User: What is the target?

Expert: It is the [ribosomal protein bS18]-alanine N-acetyltransferase of Tepidicaulis, or possibly one domain of it.

User: Here is the target sequence: MSMRVEAAGPALIPVMAALHKMCFANPWDRRELAELLAMPGAFALMGFDGEAPCGFILMRTAAGEAEILTIAVLPDRRGSGLGQLLVETALVRARGQGAEVCFLEVAEENAPARALYVKTGFEVSGKREGYYSAADGAGDALIMRRPLLGGGL

And the starting minibinder: QSFFEDDEEYSEEFLDLAESMVEGILNLLQQGKTEEAEKLWRDYVRQFRQYVEENGEPPEGLREAFFAQ

Folding the sequences together gives this model.
């Protein structure tokens, strides 16, 4: 299999920042990513298709809960299975860190991300009105939830 | 420890260059130039490892941002 996922430390922040910039209209810069990765219980995984990095996920666990903070996969690698591999690997690691449930927020109109999350076992559990700014498109955020105990991992 | 789990901090100038190099690599991937991108990625990893070997310690300011844990 040519796809793999590896733990990513601070040395890969420039890679994460570059990936985020390729994927988001309002990307996080190196300082923001560094601050998040430095939080207790945070970790990143880098995804590769062949030798080159093609995506990453940033996760945080605290108090028995996990949250996907961001995921970025290069557009031409979407549909390849890399996003699913990143999410599933991150959930296994979060469970190993004591998380019993994982949450995330996703723009309601972001159908590809929602499809990925449904495929990896998340379900809608709530909604935040007006979460995204007018610059990012006026819309609500969905809160999605996945149990980590009792199966699927 | 693999390059991908490196705990060391680096100067802001080096990180600017590194991000720029990675942007170039990712642009090649998006153009379908996978072999060229992979060659540059190998060069990037080699240069990063050389920098760490030659300099030893991360830049002071970045250490607190990246290695506080």
């Amino acid at each position: 299999m040519s796809m793999r996922v590896e733990a990513a430390g601070p040395a890969l922040i420039p890679v994460m920042a570059a990936l985020h910039k390729m994927c988001f209209a309002n990307p996080w810069d190196r300082r923001e990513l560094a601050e998040l990765l430095a939080m207790p219980g945070a970790f990143a995984l880098m995804g590769f298709d062949g030798e080159a990095p093609c995506g990453f996920i940033l996760m945080r666990t605290a108090a028995g809960e996990a949250e996907i903070l961001t995921i970025a996969v290069l557009p031409d690698r979407r549909g390849s299975g890399l996003g699913q591999l990143l999410v599933e690997t991150a959930l296994v690691r979060a469970r190993g860190q004591g998380a019993e449930v994982c949450f995330l927020e996703v723009a309601e109109e972001n159908a590809p991300a929602r499809a990925l999350y449904v495929k990896t076992g998340f379900e809608v559990s709530g909604k935040r009105e007006g979460y995204y700014s007018a610059a990012d498109g006026a819309g609500d955020a969905l809160i999605m939830r996945r149990p980590l105990l009792g199966g699927g991992l | 420890q693999s390059f991908f789990e490196d705990d060391e901090e680096y100067s802001e100038e080096f990180l600017d260059l590194a991000e720029s190099m990675v942007e170039g690599i990712l642009n090649l991937l998006q153009q379908g130039k996978t072999e060229e991108a992979e060659k540059l990625w190998r060069d990037y990893v080699r240069q990063f490892r050389q920098y760490v070997e030659e300099n030893g310690e991360p830049p002071e300011g970045l250490r607190e941002a990246f290695f506080a844990q």

Where do they meet?

Expert: Two binder helices cover a hydrophobic patch of target helix and strand, including Val15, Ala18, Leu19 and Pro53, bordered by the target's charged Lys21, Arg30 and Glu51. The structures are computed, and every effect on binding is an estimate untested by experiment.

User: With that design as the reference, what do Leu15→Ile and Trp41→Asp do?

Expert: Predicted affinity falls sharply. In the reference, Leu15 touches target Arg30, while Trp41, on the second helix, lies against target Val15, Phe48, Ala52 and Pro53. The variant cannot be placed reliably, plausibly because a small acid suits that hydrophobic surface poorly.

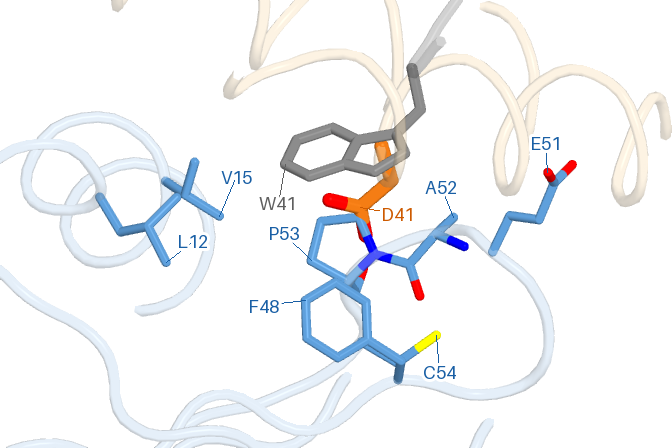
Trp41→Asp overlaid on the reference pose, old side chain gray and new orange, with target Val15, Phe48 and Pro53 in blue. In every panel, a dashed line is a polar contact in that particular model; the text follows the consensus of the predictions, so the two can differ.

User: What about Asp6→Ile, Glu19→Lys, Trp41→Gly and Phe67→Met?

Expert: This variant ranks far lower, with no dependable pose. It removes the tryptophan ring and reverses the charge that pairs with target Lys21 and Arg30; either could be responsible. The two loop positions have little contact to lose.

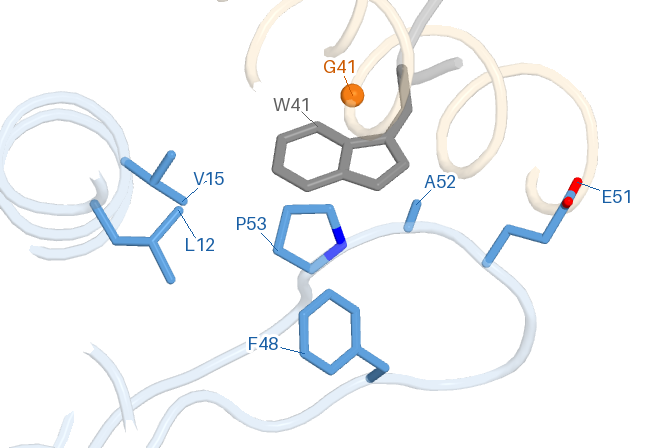
Trp41→Gly overlaid on the reference pose, near target Phe48 and Pro53.

User: And Phe3→Ile with Val22→Ala?

Expert: The pair is expected to enhance affinity and becomes the reference. Loop residue 3 leaves target Leu12, and residue 22, on the first helix, keeps target Val15 but releases target Ala18. Trp41 trades target Val15 for Leu12 and Glu51, so repacking may explain the gain, though neither substitution is isolated.

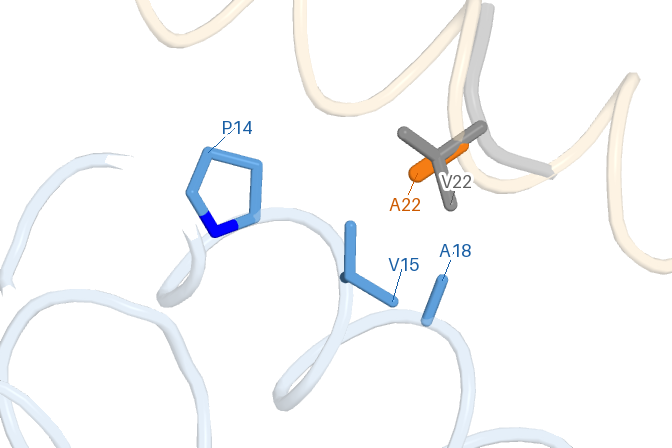
Val22→Ala beside target Pro14, Val15 and Ala18.

User: How do Glu5→Arg, Glu8→Ile, Ala18→Leu and Glu19→Arg fare?

Expert: The modelled interaction gets weaker. Residue 19 loses its salt bridge to target Arg30 and puts positive charge near target Lys21, a likely penalty. Leu18 still touches target Pro14, and the loop substitutions make no lasting contact.

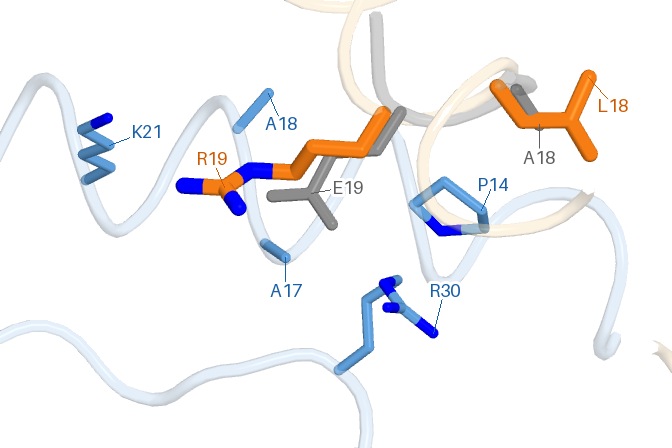
Glu19→Arg and Ala18→Leu near target Pro14, Lys21 and Arg30.

User: What of Ala18→Ile and Gln30→Leu?

Expert: They are expected to reduce affinity greatly. Yet residue 18 still meets target Pro14, and residue 30 still meets target Leu74 and Asp76, so the contacts do not explain it.

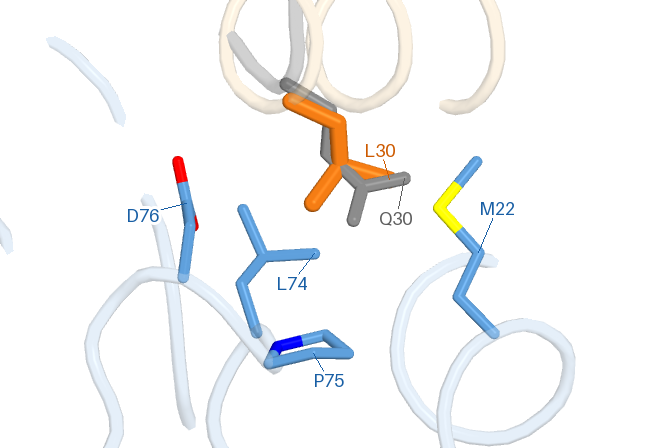
Gln30→Leu beside target Leu74 and Asp76.

User: And Glu5→Gln, Glu8→Thr, Ala22→Met and Phe48→Glu?

Expert: Predicted affinity drops steeply. Met22 reaches more of the target, adding Ala18 and Pro53, but Glu48 only grazes target Ala11, and binder Tyr44 loses its hydrogen bond to that residue's backbone. Crowding at 22 or charge replacing the aromatic ring could contribute.

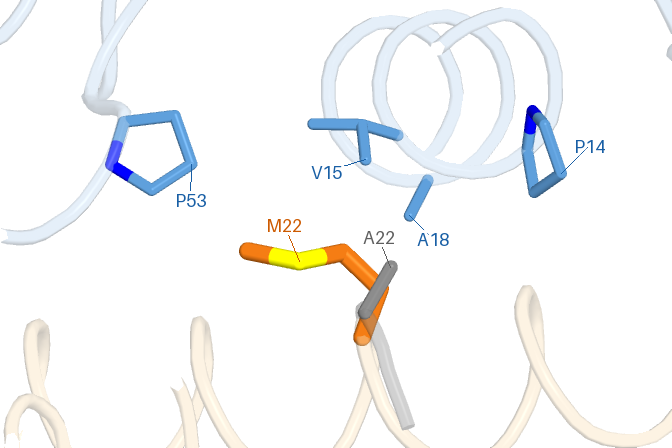
Ala22→Met among target Val15, Ala18 and Pro53.

User: What happens with Glu12→Tyr and Glu38→Gln?

Expert: The variant ranks much lower. Residue 12 gives up a salt bridge to target Arg30, and residue 38 its hydrogen bond to the backbone of target Glu51. These losses apparently outweigh any relief from separating two negative charges.

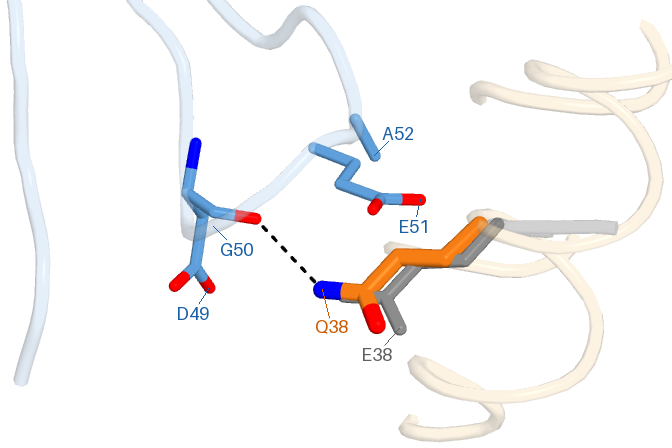
Glu38→Gln beside target Glu51 and Ala52.

User: How about Leu26→Met and Leu29→Met?

Expert: Predicted affinity is essentially unchanged, and the reference stays. Met26 exchanges target Ala18 for Pro53, keeping Leu19, Met22 and Leu74 there, while Met29 retains target Ala52 and Leu74. This patch seems to tolerate flexible hydrophobic chains of similar size.

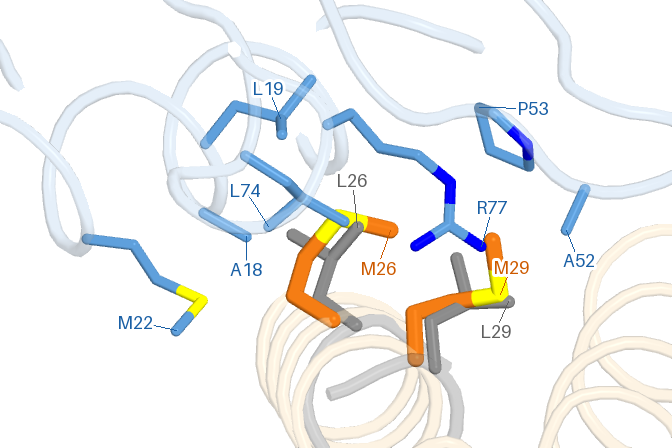
Leu26→Met and Leu29→Met against target Leu19, Ala52 and Leu74.

User: And Leu15→Glu with Phe48→Ile?

Expert: That combination ranks lower. Glu15 adds a salt bridge to target Arg30 and Ile48 still touches target Ala11, so the contacts offer no clear cause. Perhaps isoleucine covers the surface less well than a ring.

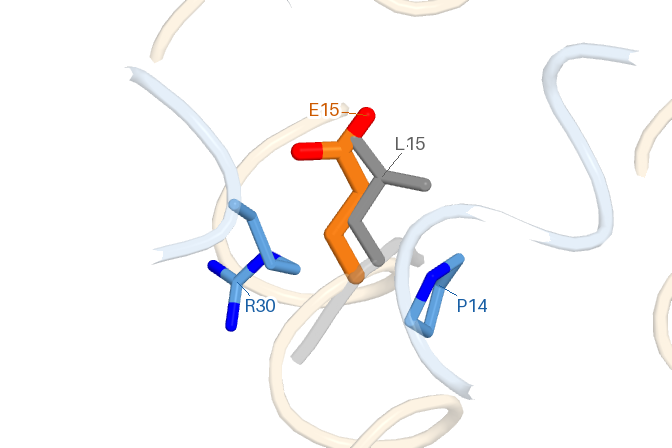
Leu15→Glu near target Pro14 and Arg30.

User: What do Tyr10→Ile, Glu12→Val, Leu29→Phe and Phe48→Leu do?

Expert: The modelled interaction becomes much weaker. Val12 cannot pair with target Arg30, and residues 10 and 48 retreat from target Ala11. Both Phe29 and binder Leu26 leave target Leu74 for Pro53, suggesting that the bulky ring disturbs their packing.

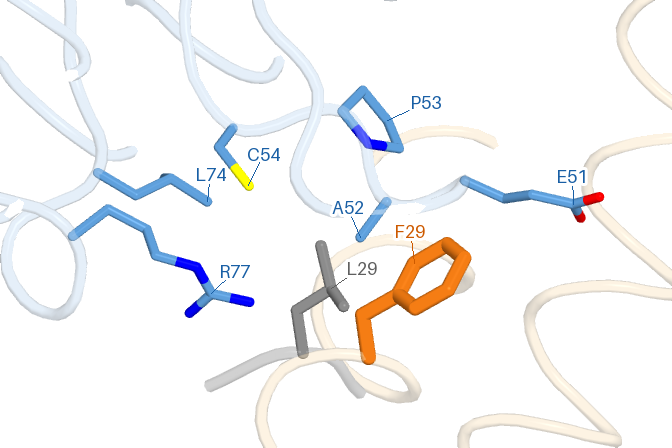
Leu29→Phe near target Ala52, Pro53 and Leu74.

User: What about Glu12→Ile, Leu15→Val, Glu19→Asp and Gln69→Tyr?

Expert: A large fall in affinity is predicted. The binder shifts, and Tyr69 reaches target Gly9. Asp19 still pairs with target Arg30, but binder residues 12 and 16 lose their salt bridges to it and Val15 hardly reaches it, which probably matters more.

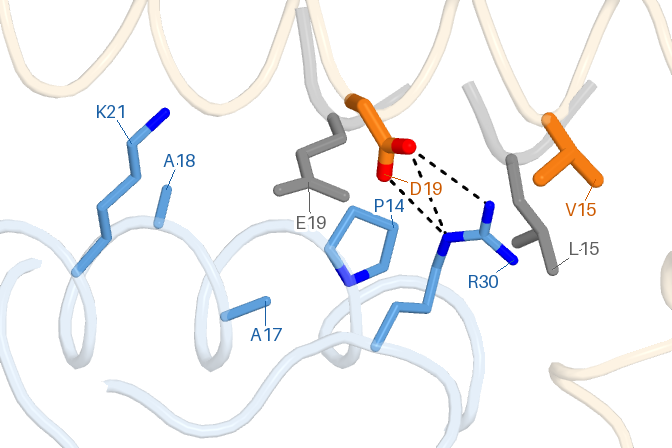
Glu19→Asp and Leu15→Val near target Lys21 and Arg30.

User: And Phe4→Glu, Ala22→Leu, Leu26→Ala and Arg42→His?

Expert: These rank far lower and leave the binder's placement uncertain. Possible causes include crowding at 22, stripping Leu26 from the hydrophobic patch, and removing Arg42's salt bridge to target Glu51.

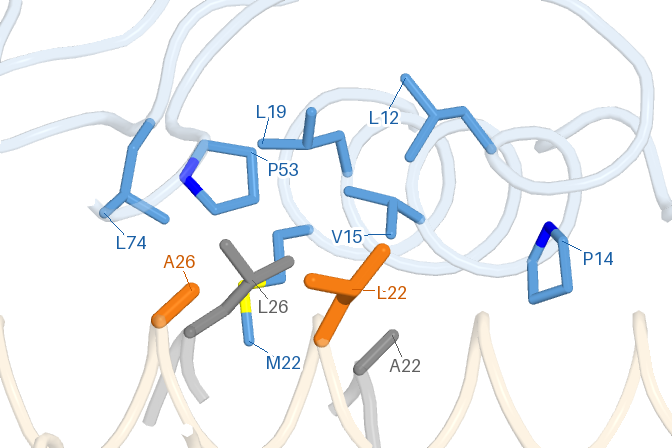
Leu26→Ala and Ala22→Leu overlaid on the reference pose, near target Val15, Leu19 and Leu74.

User: How do Leu15→Ile, Glu19→Arg, Arg42→Asn and Tyr44→Ala fare?

Expert: Expected affinity falls heavily, and no reliable pose emerges. In the reference, Glu19 and Arg42 pair with target Arg30 and Glu51, while Tyr44 engages target Ala11 and Val15. Replacing all three probably removes too much support.

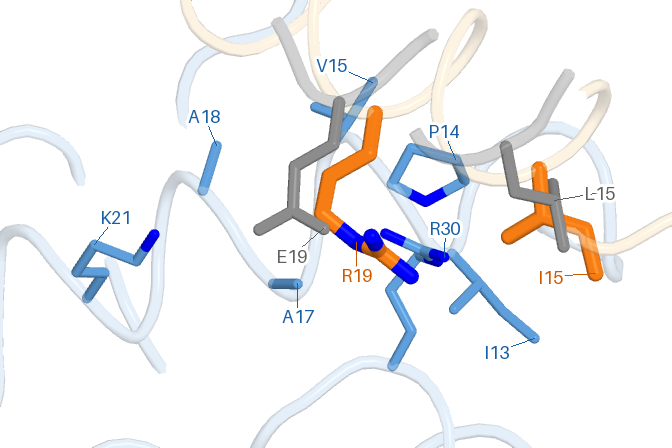
Glu19→Arg and Leu15→Ile overlaid on the reference pose, near target Lys21 and Arg30.

User: What of Ile3→Phe, Asp7→Asn, Tyr10→Phe and Ala22→Val?

Expert: They are expected to reduce affinity. Val22 regains target Ala18, Trp41 returns to its earlier packing, and Tyr44 loses its hydrogen bond to target Ala11. The three loop residues make no stable contact, which suggests, without proving, that alanine suits position 22 better.

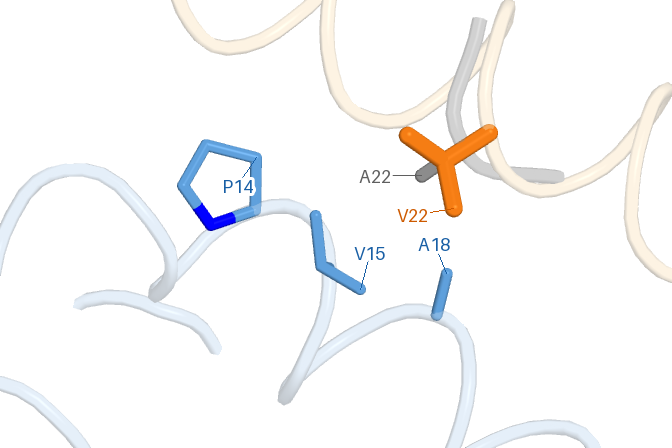
Ala22→Val beside target Val15 and Ala18.

User: And Glu19→Asp with Tyr44→His?

Expert: The modelled interaction weakens greatly. Asp19 keeps the salt bridge to target Arg30, but His44 lets go of target Ala11 and Val15, and the binder shifts. Losing tyrosine may be the cause, although both Asp19 variants shift, so the shorter acid is also suspect.

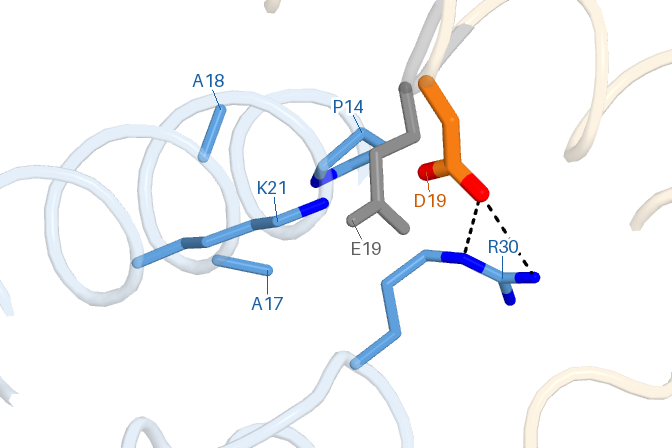
Glu19→Asp near target Lys21 and Arg30.

User: What happens with Asp6→Arg, Leu15→Ala, Asn27→Asp and Glu38→Asn?

Expert: Predicted affinity falls. Residue 38's hydrogen bond moves from the backbone of target Glu51 to that of Ala52, Ala15 offers target Arg30 a smaller surface, and residue 27 loses a faint touch on target Met22. No single cause stands out.

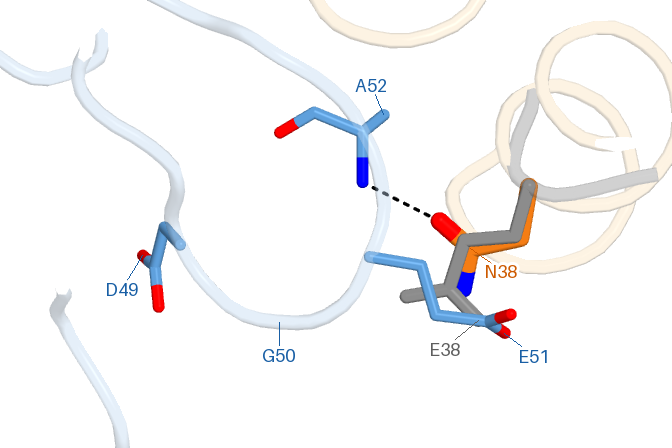
Glu38→Asn beside target Glu51 and Ala52.

User: How about Glu9→Ser, Tyr10→Trp, Gln30→Met and Ala68→Pro?

Expert: Predicted affinity rises, making this the reference. Trp10 rests on target Pro10 and Ala11, where tyrosine only brushes the latter. Met30 adds target Met22 to Leu74 and Asp76. Residue 68, previously free, lies along target Ala7 to Gly9, and binder Ala65 and Phe66 form backbone hydrogen bonds with target Ala11 and Gly9. Ser9 stays unengaged. The broader interface plausibly helps, but no one substitution can take the credit.

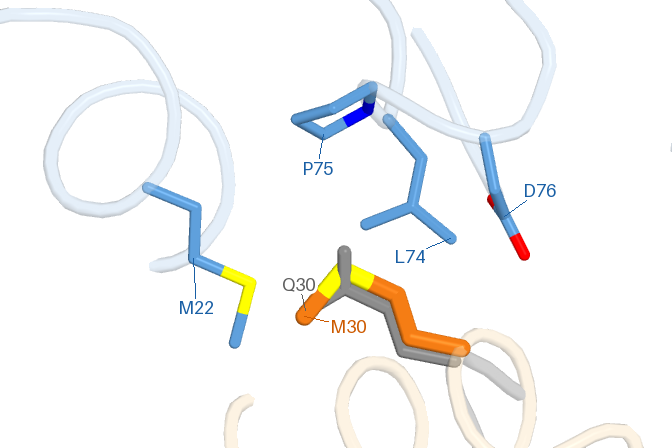
Gln30→Met beside target Met22, Leu74 and Asp76.

User: Which design ranks highest overall?

Expert: That one, far above the start and with a confidently predicted interface. It carries Phe3→Ile, Glu9→Ser, Tyr10→Trp, Val22→Ala, Gln30→Met and Ala68→Pro.

Its sequence is: QSIFEDDESWSEEFLDLAESMAEGILNLLMQGKTEEAEKLWRDYVRQFRQYVEENGEPPEGLREAFFPQ

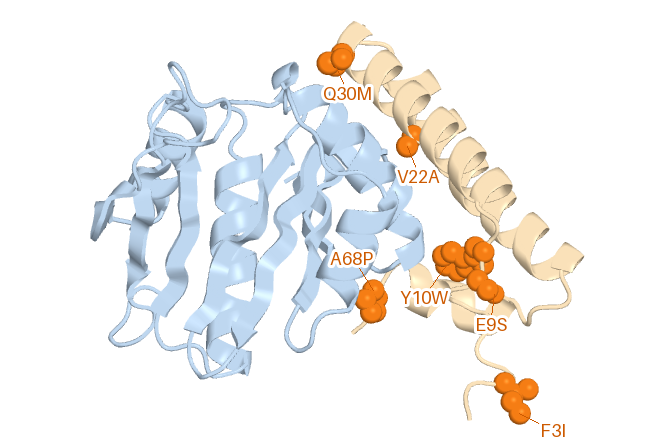
The final complex, target pale blue and binder pale orange, with side chains changed from the start as orange spheres.

User: What does this target want from a binder?

Expert: The predictions favor a hydrophobic binder face with aromatics at 41, 44 and 48, a small alanine at 22, and leucine or methionine at 26 and 29. Around it, they favor Glu12, Asp16 and Glu19 facing target Arg30, with Leu15 alongside, and Glu38 and Arg42 engaging target Glu51. Trp10, Met30 and Pro68 together extend the edges.

They disfavor losing the aromatics, positive charge at 19, larger residues at 22, a ring at 29 and removal of the acid at 12. Because the substitutions come in groups, each of these preferences remains an inference.